# Reading a minibinder interface on YtxJ, one side chain at a time

A histidine on a glutamate-rich helix was the landmark of this site on the bacillithiol system redox-active protein YtxJ from Flavobacteriaceae. Beside it lay an asparagine-glycine loop, and beyond that a pair of glutamates.

Target sequence: MGVFNWWKGTDEKESEQLDKAKWNPLETESQLEEIIHRSGERTQIIFKNSTSCGISGMVKRSFEANYPLRPGQAELHLLHVQYNRELSHAIAREFEVRHESPQLLVIKNGNVVKHASHGSINDVSLEDYL

Starting 93-residue minibinder: DDAEVYRKLAELSMLRFDLRKLYAAGDPANKAEIRRLQKQAIEVIRQLREATANYPEGNILKIEYRQEKAKFYKDAGAAAAAGISDFPNFFLQ

Here is the predicted structure of the unmutated complex.
């Protein structure tokens, strides 16, 4: 009978896909200013995460599993809302997008060009915003 | 009010014009002046965001503000990538 463990192969594929989404922590206003400036050079992606909500964790895991971009095509930032409430509100003010969590923001040239919240996060075709 | 927004848009356009001349010159000696003008432009952008905060999303002045903001950051990003300027960190001044 088969030598291969299909369960094991599935785990390796998921682990490799999750490694593609390289999270930069977003914890300071200085980092946000840098993101805004860098968005003139390269697409910036902010993911607001709720650590107290299992649905947020499921959305984030699905986002990671389907993350389509290669390193260097965009920069990906993770904000934990529970630990960074003031910064989360500063982002909402800066880009004029109502705060929600989980929430995805795609930024080019200092403006949000796409945002999505909750389950719709995984409907975003990130490749369209490069 | 609309008049204030028009004046701030004109101010931003003038700052962008001055910056584009410095970017085109490509002289490293201009980095301090570039940083100074970029700081001024960022403040005008903040003022435009506040002045248009209650405007509906389809309002022409809100659209123009976001277009001018995009032009500013696009030019600034290209200048930094070319080594003509540094990315500013205004919190450390």
């Amino acid at each position: 009978m088969g030598v291969f463990n299909w369960w094991k192969g599935t785990d390796e594929k998921e682990s490799e896909q999750l490694d593609k989404a390289k999270w930069n922590p977003l914890e300071t206003e200085s980092q946000l200013e840098e993101i805004i400036h860098r968005s003139g050079e390269r697409t910036q992606i902010i993911f607001k995460n709720s650590t107290s909500c299992g649905i947020s964790g499921m959305v984030k895991r699905s986002f990671e599993a389907n993350y389509p971009l290669r390193p260097g095509q965009a920069e990906l930032h993770l904000l934990h809302v529970q630990y960074n409430r003031e910064l989360s509100h500063a982002i909402a003010r800066e880009f004029e997008v109502r705060h929600e969590s989980p929430q995805l923001l795609v930024i080019k040239n200092g403006n949000v060009v796409k945002h999505a919240s909750h389950g719709s996060i995984n409907d975003v075709s990130l490749e369209d915003y490069l | 009010d609309d008049a204030e927004v028009y004046r701030k848009l004109a101010e931003l356009s003038m700052l962008r014009f001055d910056l584009r001349k410095l970017y085109a010159a490509g002289d490293p000696a201009n980095k301090a002046e570039i940083r100074r003008l970029q700081k001024q432009a960022i403040e005008v952008i903040r003022q435009l965001r506040e002045a248009t905060a209650n405007y509906p999303e389809g309002n022409i002045l809100k659209i123009e503000y976001r277009q001018e903001k995009a032009k500013f950051y696009k030019d600034a990003g290209a200048a930094a990538a070319a080594g003509i300027s540094d990315f500013p960190n205004f919190f450390l001044q």

Every structure here was predicted, and every effect came from comparing modelled interfaces, not from measurement.

Initially, the binder's Arg49, Lys62, Arg66 and Lys69 faced the target's Glu94 and Glu96, while its Tyr73, Phe87 and Pro88 gathered around that histidine, target His37. Each step was compared with the working design, meaning the best so far. All substitutions were in the binder.

## The acidic pair

Step 1 combined R49K with F87M, and predicted affinity fell. On binder helix 2, lysine kept the salt bridge to target Glu94 but lost arginine's contact with Glu96. In the binder's tail loop, methionine reached target His37 but no longer Arg38. Either loss could have mattered, and neither substitution was kept.

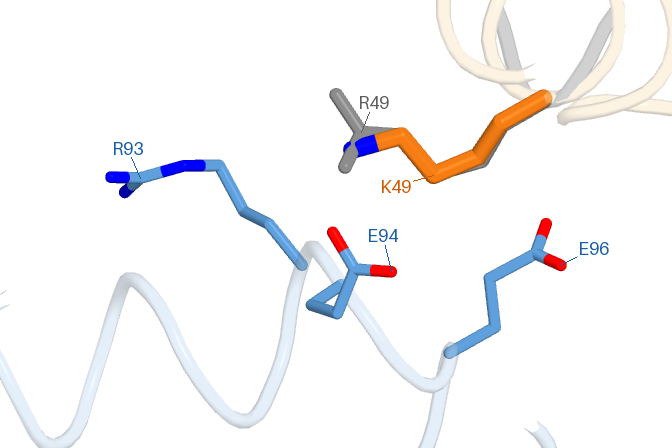
R49K is shown near target Arg93, Glu94 and Glu96, with the old side chain gray, the new one orange and target residues blue. Only one of the repeated predictions is pictured each time, with dashes for its possible hydrogen bonds; only those that persist from model to model count as bonds in the text.

Step 2, R49V alone, was also computed to be unfavorable. Valine still rested against target Glu96, but a short, uncharged side chain could not pair with Glu94. That missing salt bridge was the likely cost, and arginine stayed.

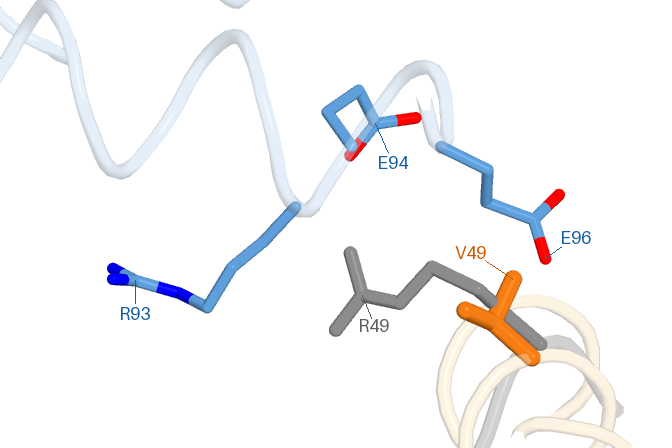
R49V is shown with target Arg93, Glu94 and Glu96.

## The histidine helix and its surroundings

With F72Y in step 3, predicted affinity rose. Phenylalanine at this helix 3 position had made no consistent contact, whereas tyrosine grazed target His37. Binder Phe90 also gained contact with target Glu33, and binder Phe91 a backbone hydrogen bond to it. The added hydroxyl may have suited this polar edge, though so light a touch explained little. F72Y entered the working design.

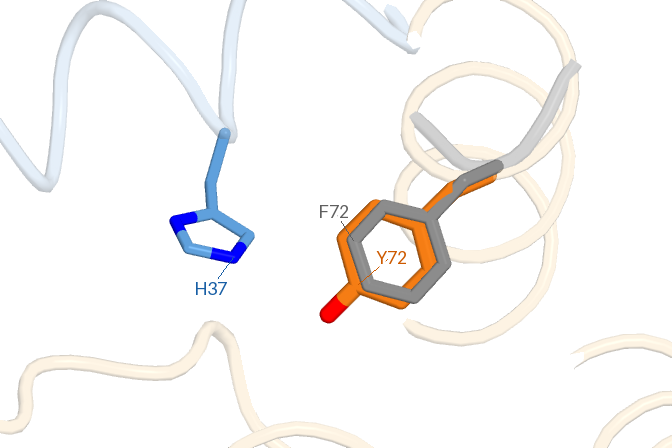
F72Y is shown beside target His37.

Step 4 paired K62N with N89K, and the variant was predicted to bind far more weakly. Asparagine at helix 3 position 62 gave up the salt bridge to target Glu96. In the tail, the new lysine exchanged hydrogen bonds to target Ser30 and Glu34 for a salt bridge to Glu34. One charge pair apparently could not stand in for the lost interactions, and both substitutions were dropped.

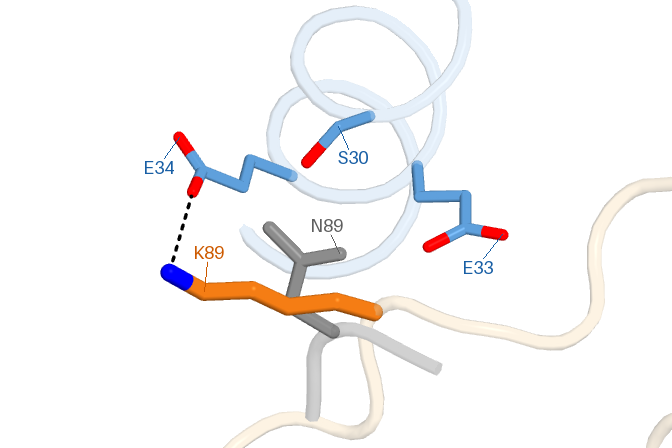
N89K is shown with target Ser30, Glu33 and Glu34.

R66N and L92K, in step 5, lowered predicted affinity and were discarded. On helix 3, asparagine preserved the backbone hydrogen bond to target Asn111 but not arginine's salt bridge to Glu96. The tail lysine only brushed target Ser30 and Glu34, where leucine had made no lasting contact, probably too little to compensate.

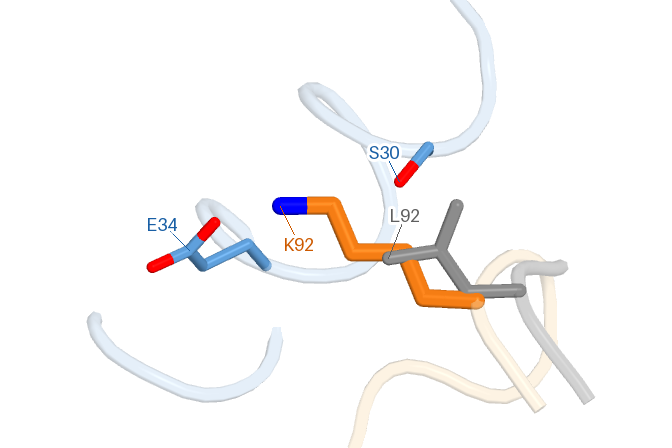
L92K is shown with target Ser30 and Glu34.

Step 6 introduced A80H and F87Y, and the result was predicted to bind more tightly. Alanine on helix 3 had lacked a regular partner, but histidine lay against target Glu41 and hydrogen-bonded to it. Tyrosine retained phenylalanine's contacts with target His37, Arg38 and Glu41, adding hydrogen bonds to Glu41 and the His37 backbone.

Donors around a carboxylate plausibly helped, even though the tail's backbone hydrogen bonds to target Glu33 disappeared. Both substitutions were carried forward, with their separate contributions unresolved.

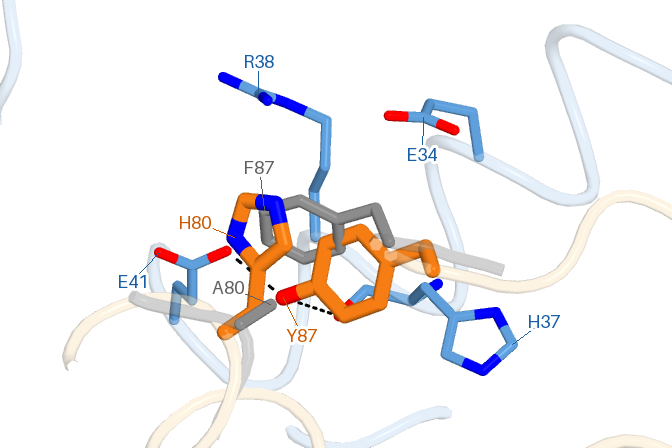
F87Y and A80H are shown with target Glu34, His37, Arg38 and Glu41.

Step 7, P88F, left predicted affinity about level. Proline's packing against target His37 gave way to a backbone hydrogen bond. Binder Ile42, Tyr72 and Tyr87 each lost an interaction with that histidine, while binder Arg46 gained a salt bridge to target Glu33. The changes may have cancelled out, and proline remained in the tail.

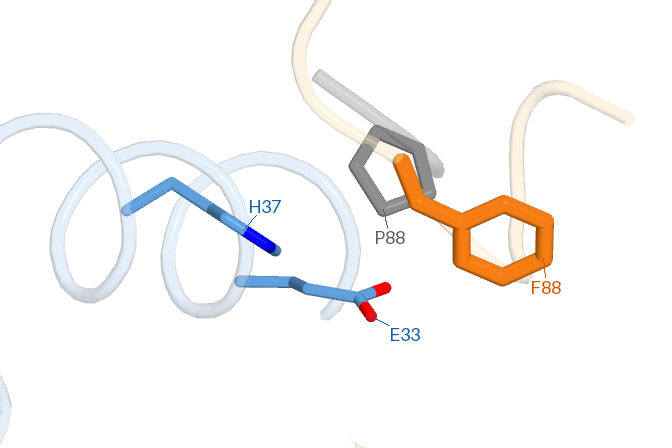
P88F is shown with target Glu33 and His37.

## The asparagine-glycine loop and neighboring acids

Predicted affinity fell sharply with Y73L in step 8. From helix 3, tyrosine had spanned target Ile36, His37, Asn109 and Gly110. Leucine missed the glycine, and binder Lys74 lost contact with target Asn109. Glycine leaves backbone exposed for a flat ring to cover, which may explain why a shorter, branched side chain served poorly. Tyrosine was retained.

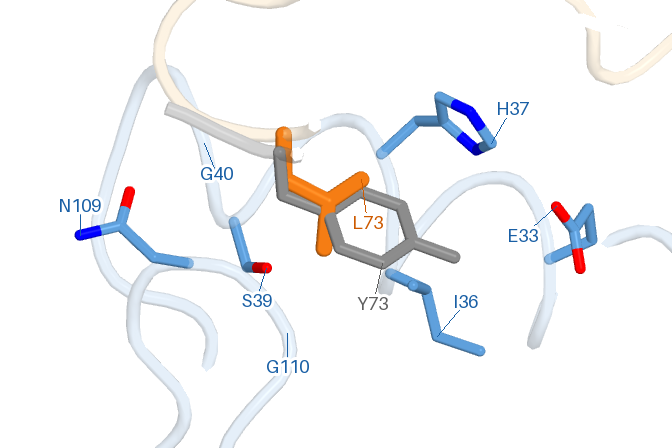
Y73L is shown with target residues including Ile36, His37, Asn109 and Gly110.

Step 9, A70L with K74R, was computed to be strongly unfavorable and was not kept. On helix 3, alanine had skimmed target Asn109 and Asn111, and lysine had leaned on Asn109. The variant could not be placed reliably, so crowding by the larger side chains was only a guess.

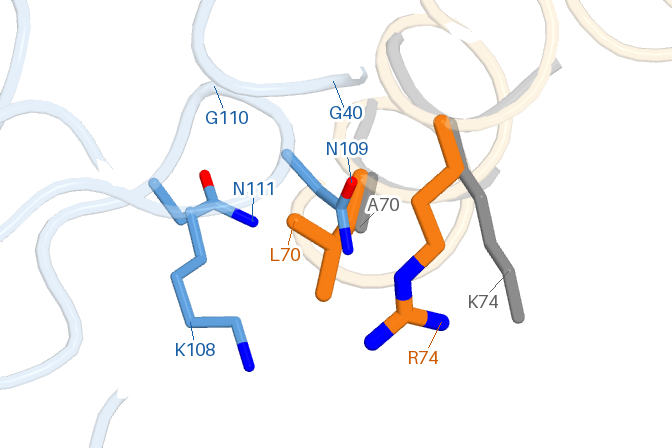
K74R and A70L are overlaid on the earlier design's pose, near target Lys108, Asn109, Gly110 and Asn111.

Step 10 brought A53L and R66Q, which weakened predicted binding. At loop position 53, leucine grazed target Glu96 just as alanine had. Glutamine, like asparagine before it, held the backbone hydrogen bond to target Asn111 without the Glu96 salt bridge. The repeated pattern suggested that arginine's charge mattered, although neither step isolated it. The working design stood.

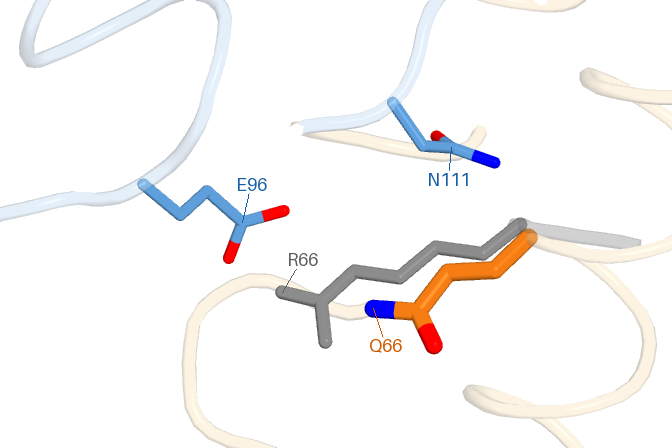
R66Q is shown with target Glu96 and Asn111.

In step 11, R49Y caused a large fall in predicted affinity. Tyrosine contacted target Arg93 and Glu96 and hydrogen-bonded to the Arg93 backbone, but the Glu94 salt bridge vanished. Binder Glu57 also came close to the like-charged target Glu96. As with valine, neutral contacts seemed a poor replacement for charge pairing, and arginine stayed.

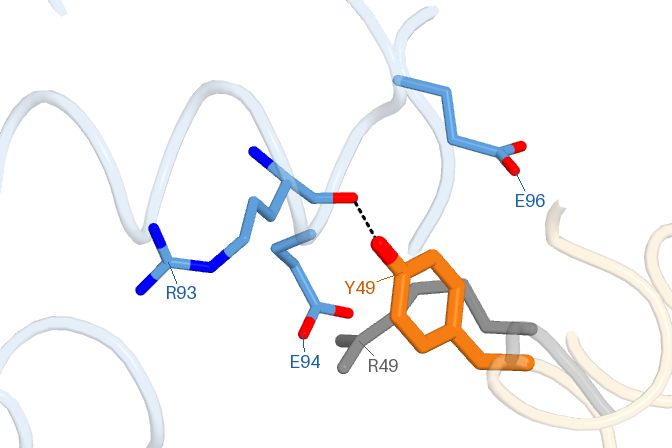
R49Y is shown with target Arg93, Glu94 and Glu96.

## The binder's tail and third helix

F90N, in step 12, made no appreciable difference to predicted affinity and was not adopted. A faint contact with target Glu33 became an equally faint one with Glu34, consistent with a peripheral tail side chain contributing little.

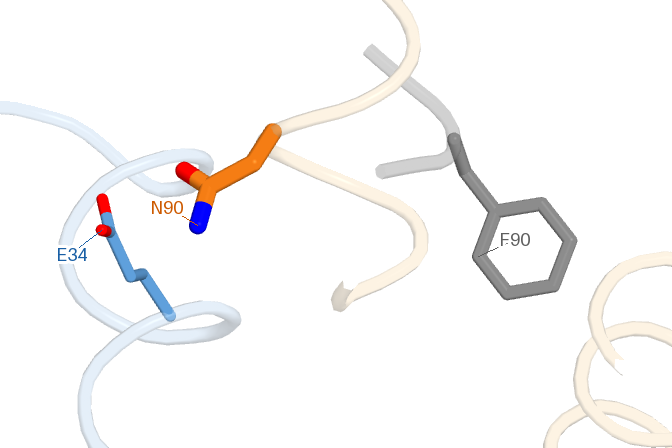
F90N is shown near target Glu34, with the old binder overlaid on the new pose.

Step 13 joined A70G to F91W, and the variant was predicted to bind much more weakly. Alanine had sat lightly by target Asn109 and Asn111, while the tail phenylalanine had covered target Glu29 and Ser30. No trustworthy arrangement emerged afterward. Glycine might have loosened helix 3, or tryptophan might have been too bulky, and both were set aside.

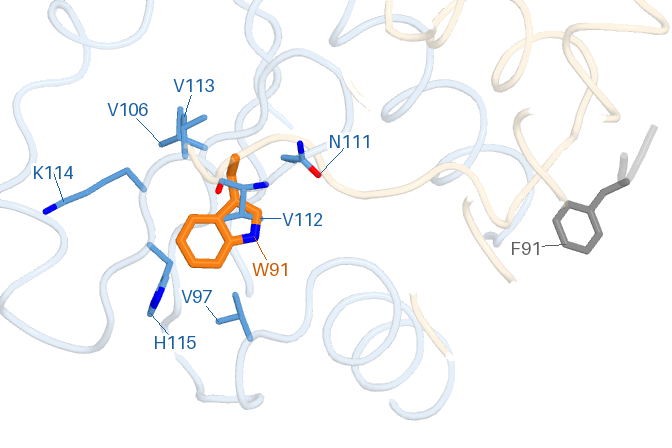
F91W is overlaid on the earlier design's pose, with target residues including Val97, Val106 and Asn111 through His115.

Step 14, K62E plus F91N, was computed to be unfavorable. Glutamate replaced the salt bridge to target Glu96 with a close approach of like charges, while asparagine abandoned the ring's contacts with target Glu29 and Ser30. Repulsion, lost packing or both could have been responsible, and neither substitution went forward.

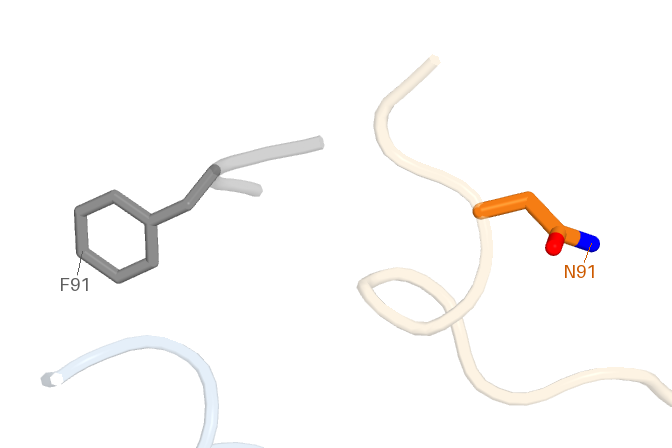
F91N is shown with the old binder overlaid on the new pose and no target residue near enough to draw.

With K69D and A81E in step 15, predicted affinity dropped steeply. On helix 3, lysine had formed a salt bridge to target Glu94 and a hydrogen bond to the Gly110 backbone, and alanine had nestled against target Glu41. The variant's placement was too uncertain to read, but each new acid replaced a residue facing a glutamate, making repulsion a reasonable inference. The pair was discarded.

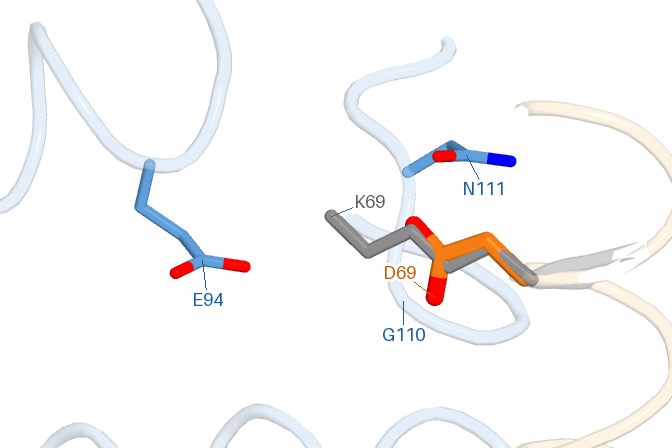
K69D is overlaid on the earlier design's pose, with target Glu94, Gly110 and Asn111.

Step 16 combined Y87F with P88F, and predicted affinity held roughly steady. Binder Phe87 lost tyrosine's hydrogen bonds but still covered target His37, Arg38 and Glu41. Position 88 again traded packing for a backbone hydrogen bond to target His37. Since P88F alone had been neutral, the hydroxyl at 87 appeared dispensable in this background. The working design was unchanged.

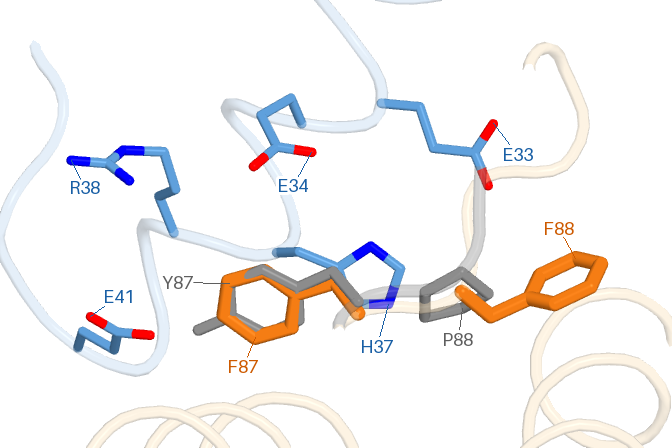
Y87F and P88F are shown with target Glu33, Glu34, His37, Arg38 and Glu41.

Step 17, Y87N with P88N, reduced predicted affinity and was not retained. Binder Asn87 hydrogen-bonded to target Glu34 but lost all the ring's contacts, and binder Asn88 scarcely reached target His37. Binder Tyr72 also lost its hydrogen bond to that histidine. Set beside the previous step, this suggested that covering the surface mattered more than an individual hydrogen bond.

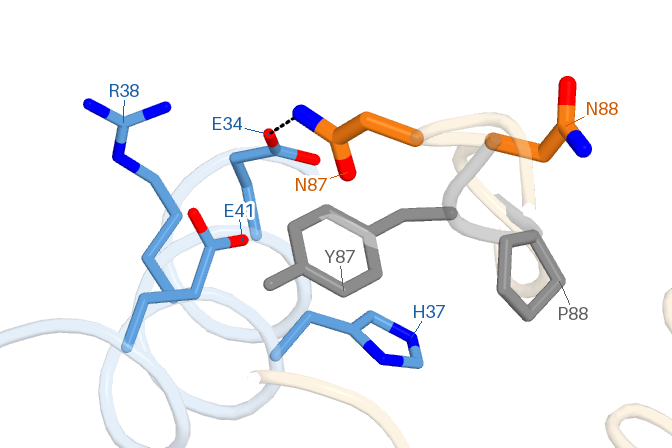
Y87N and P88N are shown with target Glu34, His37, Arg38 and Glu41.

## The interface as a whole

The best design came from step 6 and carried F72Y, A80H and F87Y. It was predicted to bind far more tightly than the start, with a confidently modelled interface.

Final sequence: DDAEVYRKLAELSMLRFDLRKLYAAGDPANKAEIRRLQKQAIEVIRQLREATANYPEGNILKIEYRQEKAKYYKDAGAAHAAGISDYPNFFLQ

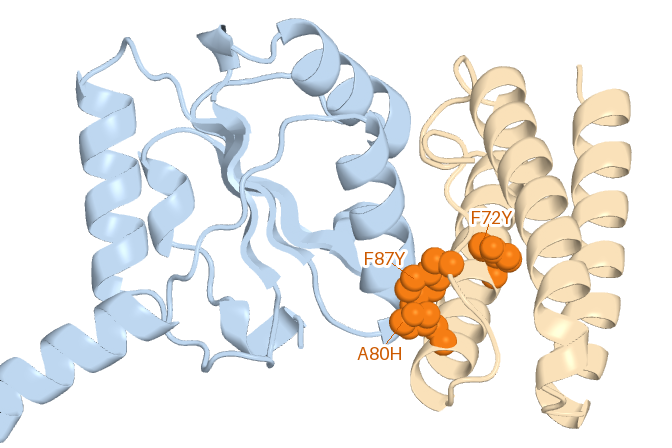
The final complex is shown with the target pale blue, the binder pale orange and side chains that differ from the start as orange spheres.

The predictions favored positive side chains opposite the acidic pair: binder Arg49 and Lys69 for target Glu94, and binder Lys62 and Arg66 for target Glu96. The evidence was cleanest at 49, the only one of these changed alone.

They also favored rings around target His37, with binder Tyr73 stretching across to target Gly110, tyrosine at 72, and tyrosine or phenylalanine at 87. Binder His80 offered target Glu41 a plausible hydrogen-bond partner, while binder positions 88 and 90 tolerated some change.

The clearest things to avoid, by these predictions, were neutralizing binder Arg49 and replacing the ring of Tyr73. Paired substitutions also cautioned against acids facing the target's glutamates, small polar residues at 87 and 88, and disturbing binder Ala70 or Phe91.